How can a binder cover a stretch of β-strands where hydrophobic side chains lie among polar and charged ones? It must shield the former from water without leaving the latter short of partners. Here the target is a vesicle formation protein from an unclassified Herbaspirillum, and the binder is a nanobody.

Target sequence: MNKLIHQFVRINRLGLLLLAAGLAPAYAQADICADLRAIQAQSGNHFDGWKKDQVEEGARRQFSSSFLLDGASSCVIGGNSTHYSCVWQLASPTELRRAYARMVEQVKACPALSKDLPAILNEQPQERTQGGLRQSMEITGFDFADAEVTVLVGRLEVSGGTPAQSSNQLRFSFARSGAAAR

Starting nanobody: EVQLLESGGGLVQAGDSLRLSCAASGRTGGLDAMGWFRQAPGKEREFVAAIYLSDGSTYYADSVKGRFTISRDNAKNTVYLQMNSLKPEDTAIYYCAANYPFYGARIDNPIDYYYWGQGTQVTVSS

Backbone model:
């Protein structure tokens, strides 16, 4: 039974790989609530279980994280081990705006960080021009006051220059406000 | 939302000192850094100085190192810019700015600051 299932799975893995190439898993199914609980739990130990090597970001002390949110390009621990933040690179403004809206809704739906609902602040999109490049920025903040945690979801679009100067970034941050720095 | 209010600008002579203040109000608990930018007529905003709120680390533009000092009142949501040995080329509108702790944000790049004050004029005459 198990050997036949193993051999059948091997043969069907080649067929499943061909099907999976056309049916990549949707990152939109990631459970942000489980991720937020994991981040909150590790934040109680200054993220020590996730710290890897120090990341070179000027004179600022940051550590790369072994725990990554689904699809994130990079995640770091900073703010003297009080912050966890991630960045995603998206292919277009449309994909970015959709990913931003979805992550905001997923965090909004997550009651597990505290016994009370978070205070939610939606910043209106800000438009700027700097160095000839157009910027569009939007942030939604979630203040979990009884847990002394702020979660931030952001999008940054940069356009108006060469294609190499364009950028579509989803940004996430988890920050403890009352924890001692380390 | 966060509101930033600058004060302390004025007209002074070369060699004088000024102290700028920036009071932050509103939802400030998620901020990562506060800093100062300046804009002279016909020029883009340029970085002056910033301080990280978590550990007090400070950063300065080369043009102001040794003359300007940024500090924070730990009991208040206020940052200060002490400007000594002022030069005519320091003449500008000085803006307070604040950002969030996002990976990839640069302390010296105005693109990464989300909140801005209205600005305070500093004029240094020869």
């Amino acid at each position: 039974m198990n050997k036949l299932i193993h051999q059948f799975v091997r043969i069907n893995r080649l067929g499943l790989l061909l099907l999976a190439a056309g049916l990549a898993p949707a990152y939109a199914q990631a459970d942000i609530c489980a991720d937020l609980r994991a981040i909150q739990a590790q934040s109680g130990n200054h993220f020590d279980g996730w710290k890897k090597d120090q990341v070179e970001e000027g004179a600022r002390r940051q550590f790369s994280s072994s725990f990554l949110l689904d699809g994130a390009s990079s995640c770091v621990i900073g703010g003297n081990s009080t912050h966890y933040s991630c960045v995603w690179q998206l292919a277009s403004p449309t994909e970015l705006r959709r990913a931003y809206a979805r992550m905001v809704e997923q965090v909004k739906a997550c009651p597990a960080l505290s016994k009370d609902l978070p205070a939610i602040l939606n910043e209106q999109p800000q438009e700027r021009t700097q160095g000839g490049l157009r910027q569009s920025m939007e942030i939604t903040g979630f203040d979990f006051a009884d847990a002394e945690v702020t979660v931030l979801v952001g999008r940054l679009e940069v356009s108006g220059g060469t294609p190499a100067q364009s950028s579509n970034q989803l940004r996430f941050s988890f920050a403890r406000s009352g924890a001692a720095a380390r | 939302e966060v509101q930033l209010l600058e004060s302390g600008g004025g007209l002074v002579q070369a060699g004088d000192s000024l102290r700028l203040s920036c009071a932050a109000s509103g939802r400030t608990g998620g901020l990562d850094a506060m800093g100062w930018f300046r804009q002279a007529p016909g020029k883009e905003r340029e970085f002056v100085a910033a301080i990280y709120l978590s550990d007090g680390s400070t950063y300065y533009a080369d043009s102001v190192k040794g003359r300007f000092t940024i500090s924070r009142d730990n009991a208040k949501n206020t940052v200060y810019l002490q400007m000594n040995s002022l030069k005519p080329e320091d003449t500008a509108i000085y803006y307070c700015a604040a950002n969030y702790p996002f990976y990839g944000a640069r302390i010296d790049n105005p693109i990464d600051y989300y909140y801005w004050g209205q600005g305070t004029q500093v004029t240094v005459s020869s």

Every complex described is a computed model, and every outcome is a prediction rather than a measurement. Numbering runs sequentially along each chain, following no antibody scheme. All edits are to the binder, each variant being built on and compared with the best design so far.

Q: In CDR3, Ile111 touches target Gln135 and Leu156, while Tyr114 lies against target Met137 and Ile139 and hydrogen-bonds to Arg171. Is predicted binding lower or higher after Ile111Leu and Tyr114Asp?

A: Neither; essentially the same, so the starting design stays. Leu111 meets target Gln130. Asp114 forms a salt bridge with target Arg171 as binder Asp112 loses its own, probably an even trade.

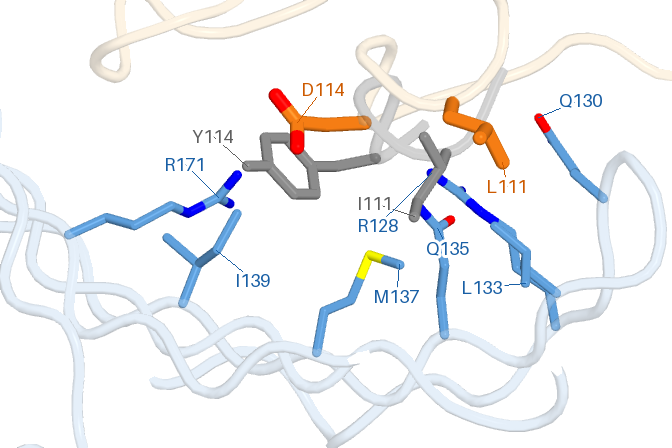
Ile111Leu and Tyr114Asp, with old side chains gray, new ones orange, and target residues including Gln130 and Arg171 blue. Each close-up shows one of several predicted models, with close polar atoms joined by dashes; a bond that most other predictions lack is treated as absent in the text.

Q: Binder Asp112 pairs with target Arg171. What does Asp112Pro do to predicted affinity?

A: It leaves it about the same, and is not kept. Proline only grazes the arginine, suggesting that this salt bridge contributes little overall.

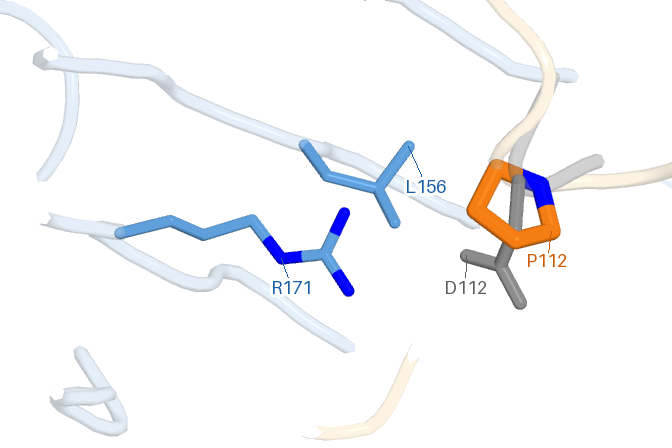
Asp112Pro beside target Leu156 and Arg171.

Q: Binder Ile111 and Tyr114 still cover target Gln135, Met137 and Ile139. Do Ile111Leu and Tyr114His make the binder stick better?

A: No, predicted binding stays roughly where it was, and both are dropped. Leu111 adds backbone hydrogen bonds to target Arg128 and Gln135. His114 loses tyrosine's hydrogen bonds but keeps its packing, so gains and losses may cancel.

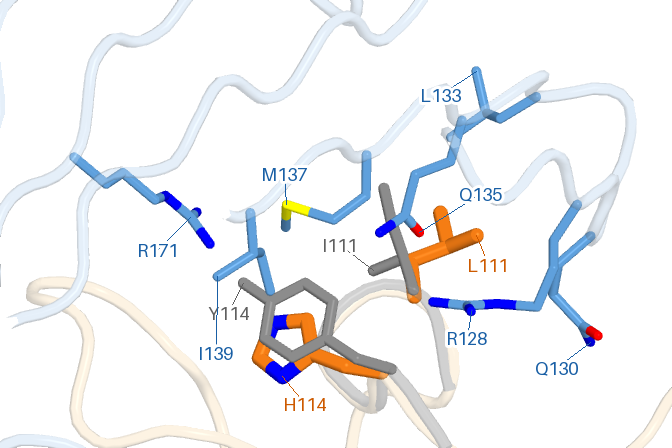
Ile111Leu and Tyr114His near target Gln135, Met137 and Ile139.

Q: Imagine a variant differing only by Ile107Pro, at a CDR3 position with no lasting target contact. How would its affinity compare?

A: Predicted affinity is comparable, and isoleucine stays. Proline finds no steady partner either, which probably explains the indifference.

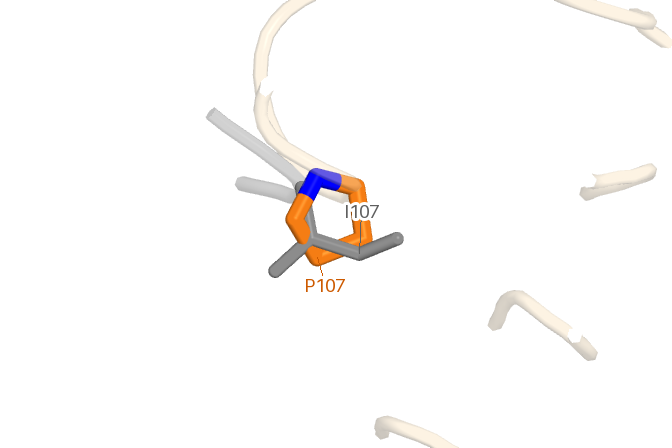
Ile107Pro, with no target residue near enough to draw.

Q: Tyr59 in CDR2 hydrogen-bonds to the backbone of target Arg60, and Tyr103 in CDR3 covers target Ser74, Val76, Ser85 and Val87. How do Tyr59Leu and Tyr103Arg affect the thermodynamic favourability of binding?

A: It is essentially unaffected in the model, so neither is kept. Leu59 loses contact, but Arg103 still covers the valines and hydrogen-bonds to target Ser74. Its hydrocarbon stem may stand in for the ring.

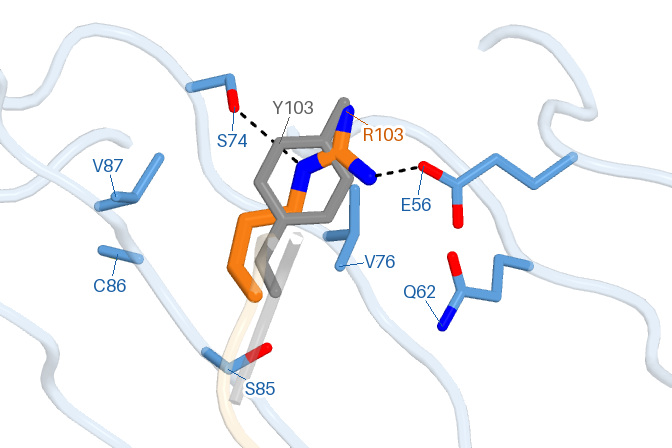
Tyr103Arg among target Ser74, Val76, Ser85 and Val87.

Q: Binder Tyr103 rests on that same valine patch, and Tyr114 on target Met137 and Ile139. With Tyr103Pro and Tyr114Asp, is binding tightened or loosened?

A: Tightened, by the look of the model, making this the best design so far. The binder shifts: Pro103 covers the patch and target Cys86, Asp114 pairs with target Arg171, and binder Pro101 switches its backbone hydrogen bond from target Ser173 to Ser85. Compact, rigid proline may seat the loop better, though neither edit is tested alone.

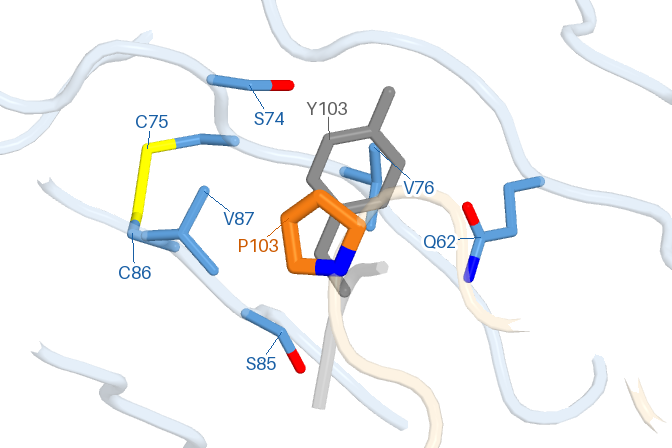
Tyr103Pro against target Val76, Ser85, Cys86 and Val87.

Q: Asp55 in CDR2 now just brushes target Asn80. Is predicted binding lower or higher after Asp55Ser?

A: Neither, so aspartate remains. Serine makes no consistent contact, and there was probably little to lose.

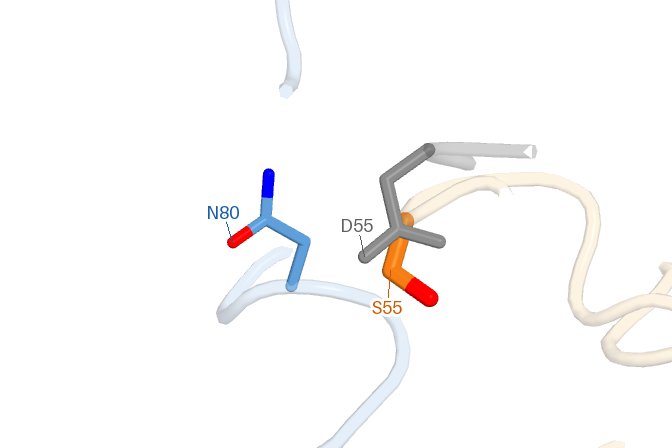
Asp55Ser near target Asn80.

Q: The backbone of Gly30 in CDR1 hydrogen-bonds to target His83. What does Gly30Ala do to predicted affinity?

A: It leaves it much as it was, and the variant is set aside. The new methyl group reaches target Thr150, but the hydrogen bond disappears, plausibly offsetting the gain.

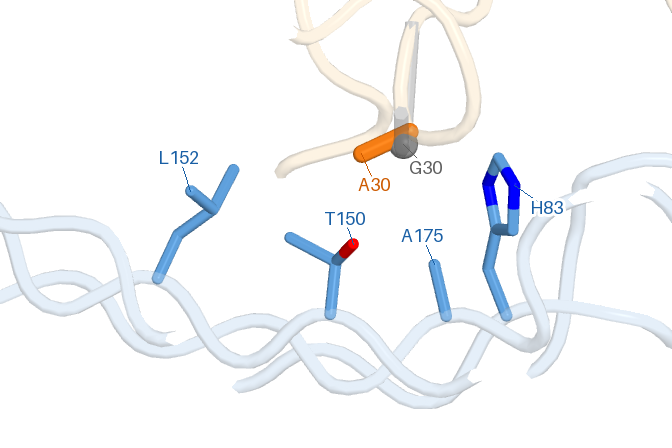
Gly30Ala with target His83, Thr150, Leu152 and Ala175.

Q: Binder Tyr113 makes a backbone hydrogen bond to target Arg128, and Asp114 a salt bridge with target Arg171. Do Tyr113Phe and Asp114Asn make the binder stick better?

A: No, computed binding hardly moves, and neither is adopted. Both interactions go, while Asn114 settles against target Ile139. That packing may compensate, and a neutral amide costs less to take out of water.

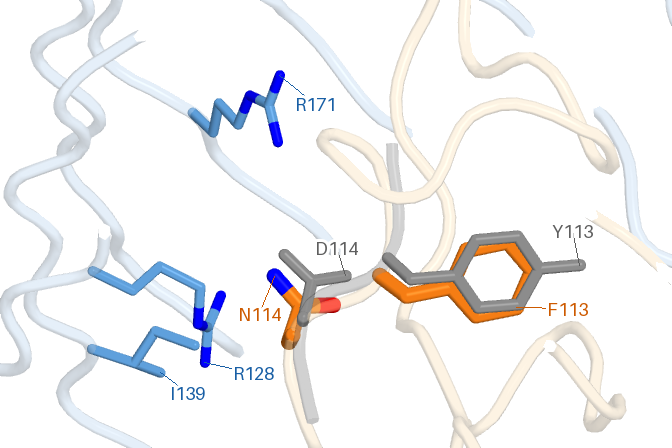
Tyr113Phe and Asp114Asn beside target Arg128, Ile139 and Arg171.

Q: Pro110 in CDR3 skims target Gln130. How would a variant differing only by Pro110His compare?

A: Its expected affinity is roughly unchanged, so proline stays. Histidine contacts the glutamine more fully, but binder Ile111 parts from target Leu133, perhaps cancelling any benefit.

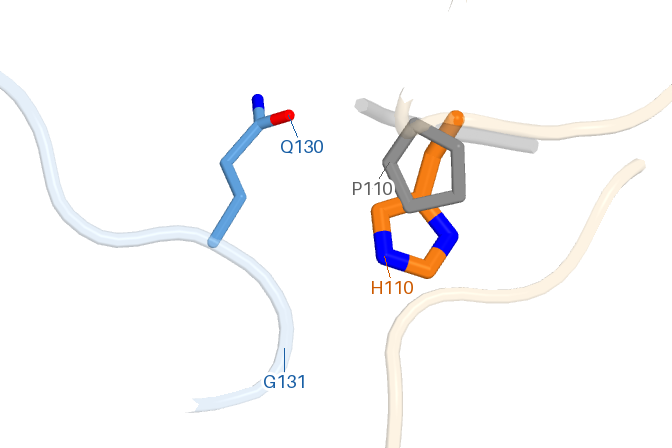
Pro110His next to target Gln130 and Gly131.

Q: In CDR3, Phe102 lies along target Arg171, Phe172 and Ser173, and Ile111 touches target Leu133 and Gln135. How do Phe102Trp and Ile111Leu affect the favourability of binding?

A: It goes up in the prediction, and both carry forward. Trp102 keeps the old contacts and adds target Leu152, while Leu111 trades target Leu133 for Gln130. Binder Asp114 loses its salt bridge. The larger ring plausibly helps by burying more hydrophobic surface, but the two edits' contributions cannot be separated.

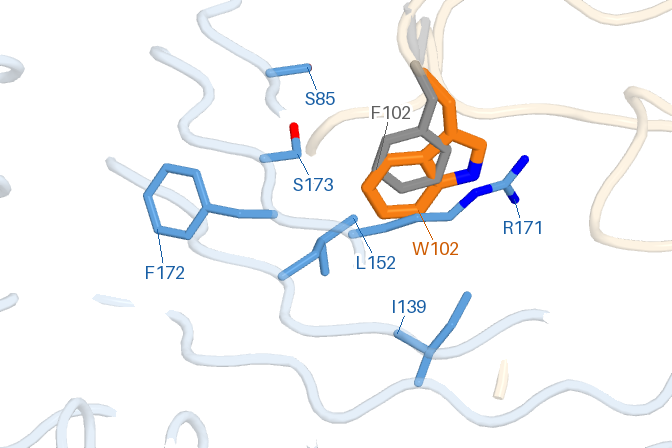
Phe102Trp among target Leu152, Arg171, Phe172 and Ser173.

Q: In this updated design, binder Gly30 still hydrogen-bonds to target His83. With Gly30Ala, is binding tightened or loosened?

A: Tightened, according to the model, and alanine joins the best design so far. This time it touches target Thr150 while keeping the backbone hydrogen bond, and binder Pro101 gains contact with target Gly78. The same methyl group apparently pays when it costs no hydrogen bond, so an edit's value can depend on the rest of the design.

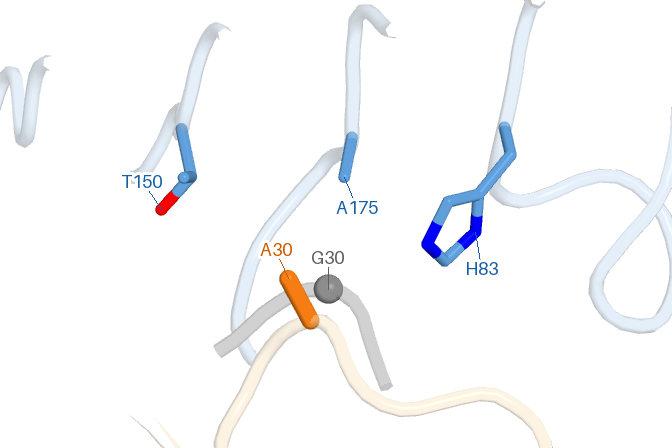
Gly30Ala with target His83, Thr150 and Ala175.

Q: In CDR2, Tyr52 leans on target Arg61, and Ser57 hydrogen-bonds to it. Is predicted binding lower or higher after Tyr52Phe and Ser57Asn?

A: Essentially the same, and neither is retained. Phe52 only grazes target Ala59, and Asn57 scarcely reaches target Arg61, suggesting that the original contacts carry little weight.

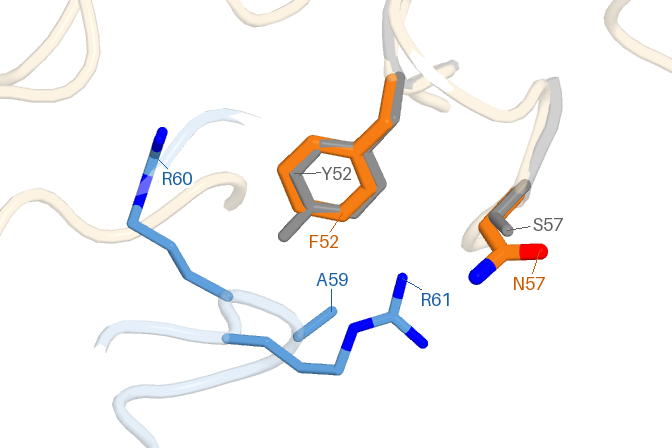
Tyr52Phe and Ser57Asn near target Ala59, Arg60 and Arg61.

Q: Asp32 in CDR1 lightly touches target Gly79, while Tyr100 in CDR3 covers target Ile139 and Leu152. What do Asp32His and Tyr100Asp do to predicted affinity?

A: They reduce it greatly and are discarded. His32 makes only glancing contact with target Arg60 and His83, Asp100 loses target Ile139, and binder Ala30 loses its hydrogen bond. Replacing an aromatic ring with a charge beside hydrophobic residues is a likely cause, although His32 may share the blame.

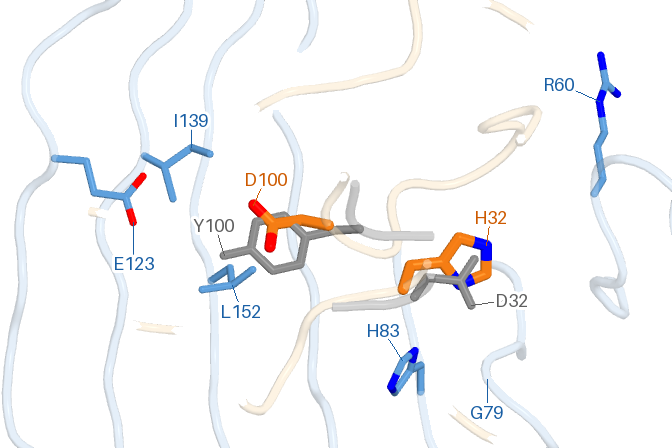
Asp32His and Tyr100Asp with target Arg60, His83, Ile139 and Leu152.

Q: Ser54 in CDR2 touches target Asn80. In the best design so far, binder Asp114 contacts target Ile139 and again pairs with Arg171. Do Ser54Asp and Asp114Thr make the binder stick better?

A: No, predicted binding worsens, and both are dropped. Asp54 gains a salt bridge with target Arg61, but Thr114 loses both of those contacts, and binder Ile107 loses a backbone hydrogen bond to target Ala59. The combined losses may outweigh the gain. Lost charge at 114 is an incomplete explanation, since the Asn114 variant was tolerated.

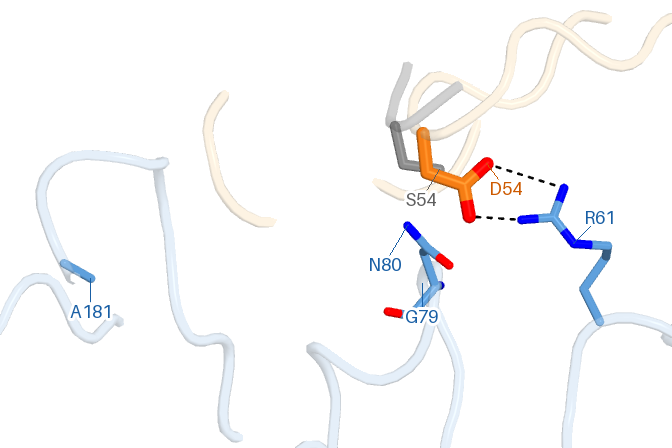
Ser54Asp near target Arg61, Gly79 and Asn80.

The overall best design carries Gly30Ala, Phe102Trp, Tyr103Pro, Ile111Leu and Tyr114Asp. It is predicted to bind far better than the start, with a confidently modelled interface.

Final sequence: EVQLLESGGGLVQAGDSLRLSCAASGRTGALDAMGWFRQAPGKEREFVAAIYLSDGSTYYADSVKGRFTISRDNAKNTVYLQMNSLKPEDTAIYYCAANYPWPGARIDNPLDYDYWGQGTQVTVSS

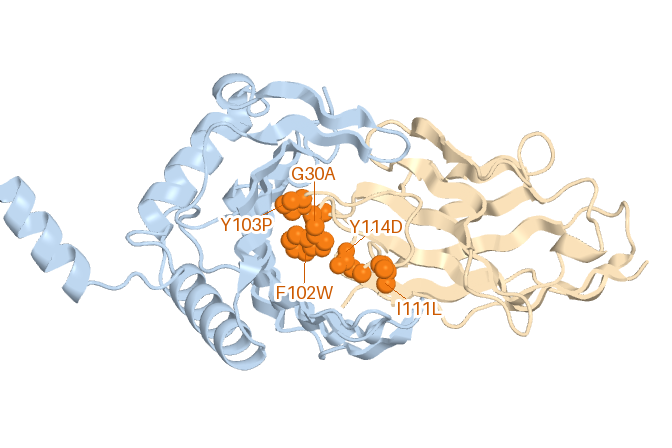
The final complex, with the target pale blue, the binder pale orange and the side chains that differ from the start as orange spheres.

The predictions favour an interface centred on binder positions 100 to 103: an aromatic at 100 over target Ile139 and Leu152, proline at 101 against target Gly78 and His83, a large aromatic at 102 spanning target Leu152 and Arg171, and compact proline at 103 on target Val76 and Val87. Alongside these, the favoured binder has leucine at 111 by target Gln135 and aspartate at 114 facing target Arg171. Most of these preferences are inferred from paired edits or contacts alone. Only alanine at binder position 30 shows an isolated benefit, in the setting where its backbone hydrogen bond survives.

The models argue against placing charge on the hydrophobic patch beneath binder position 100, and against trading several existing contacts for one new salt bridge. None of the variants with CDR2 edits improves predicted binding. What this target appears to reward is close packing that preserves the backbone hydrogen bonding around it.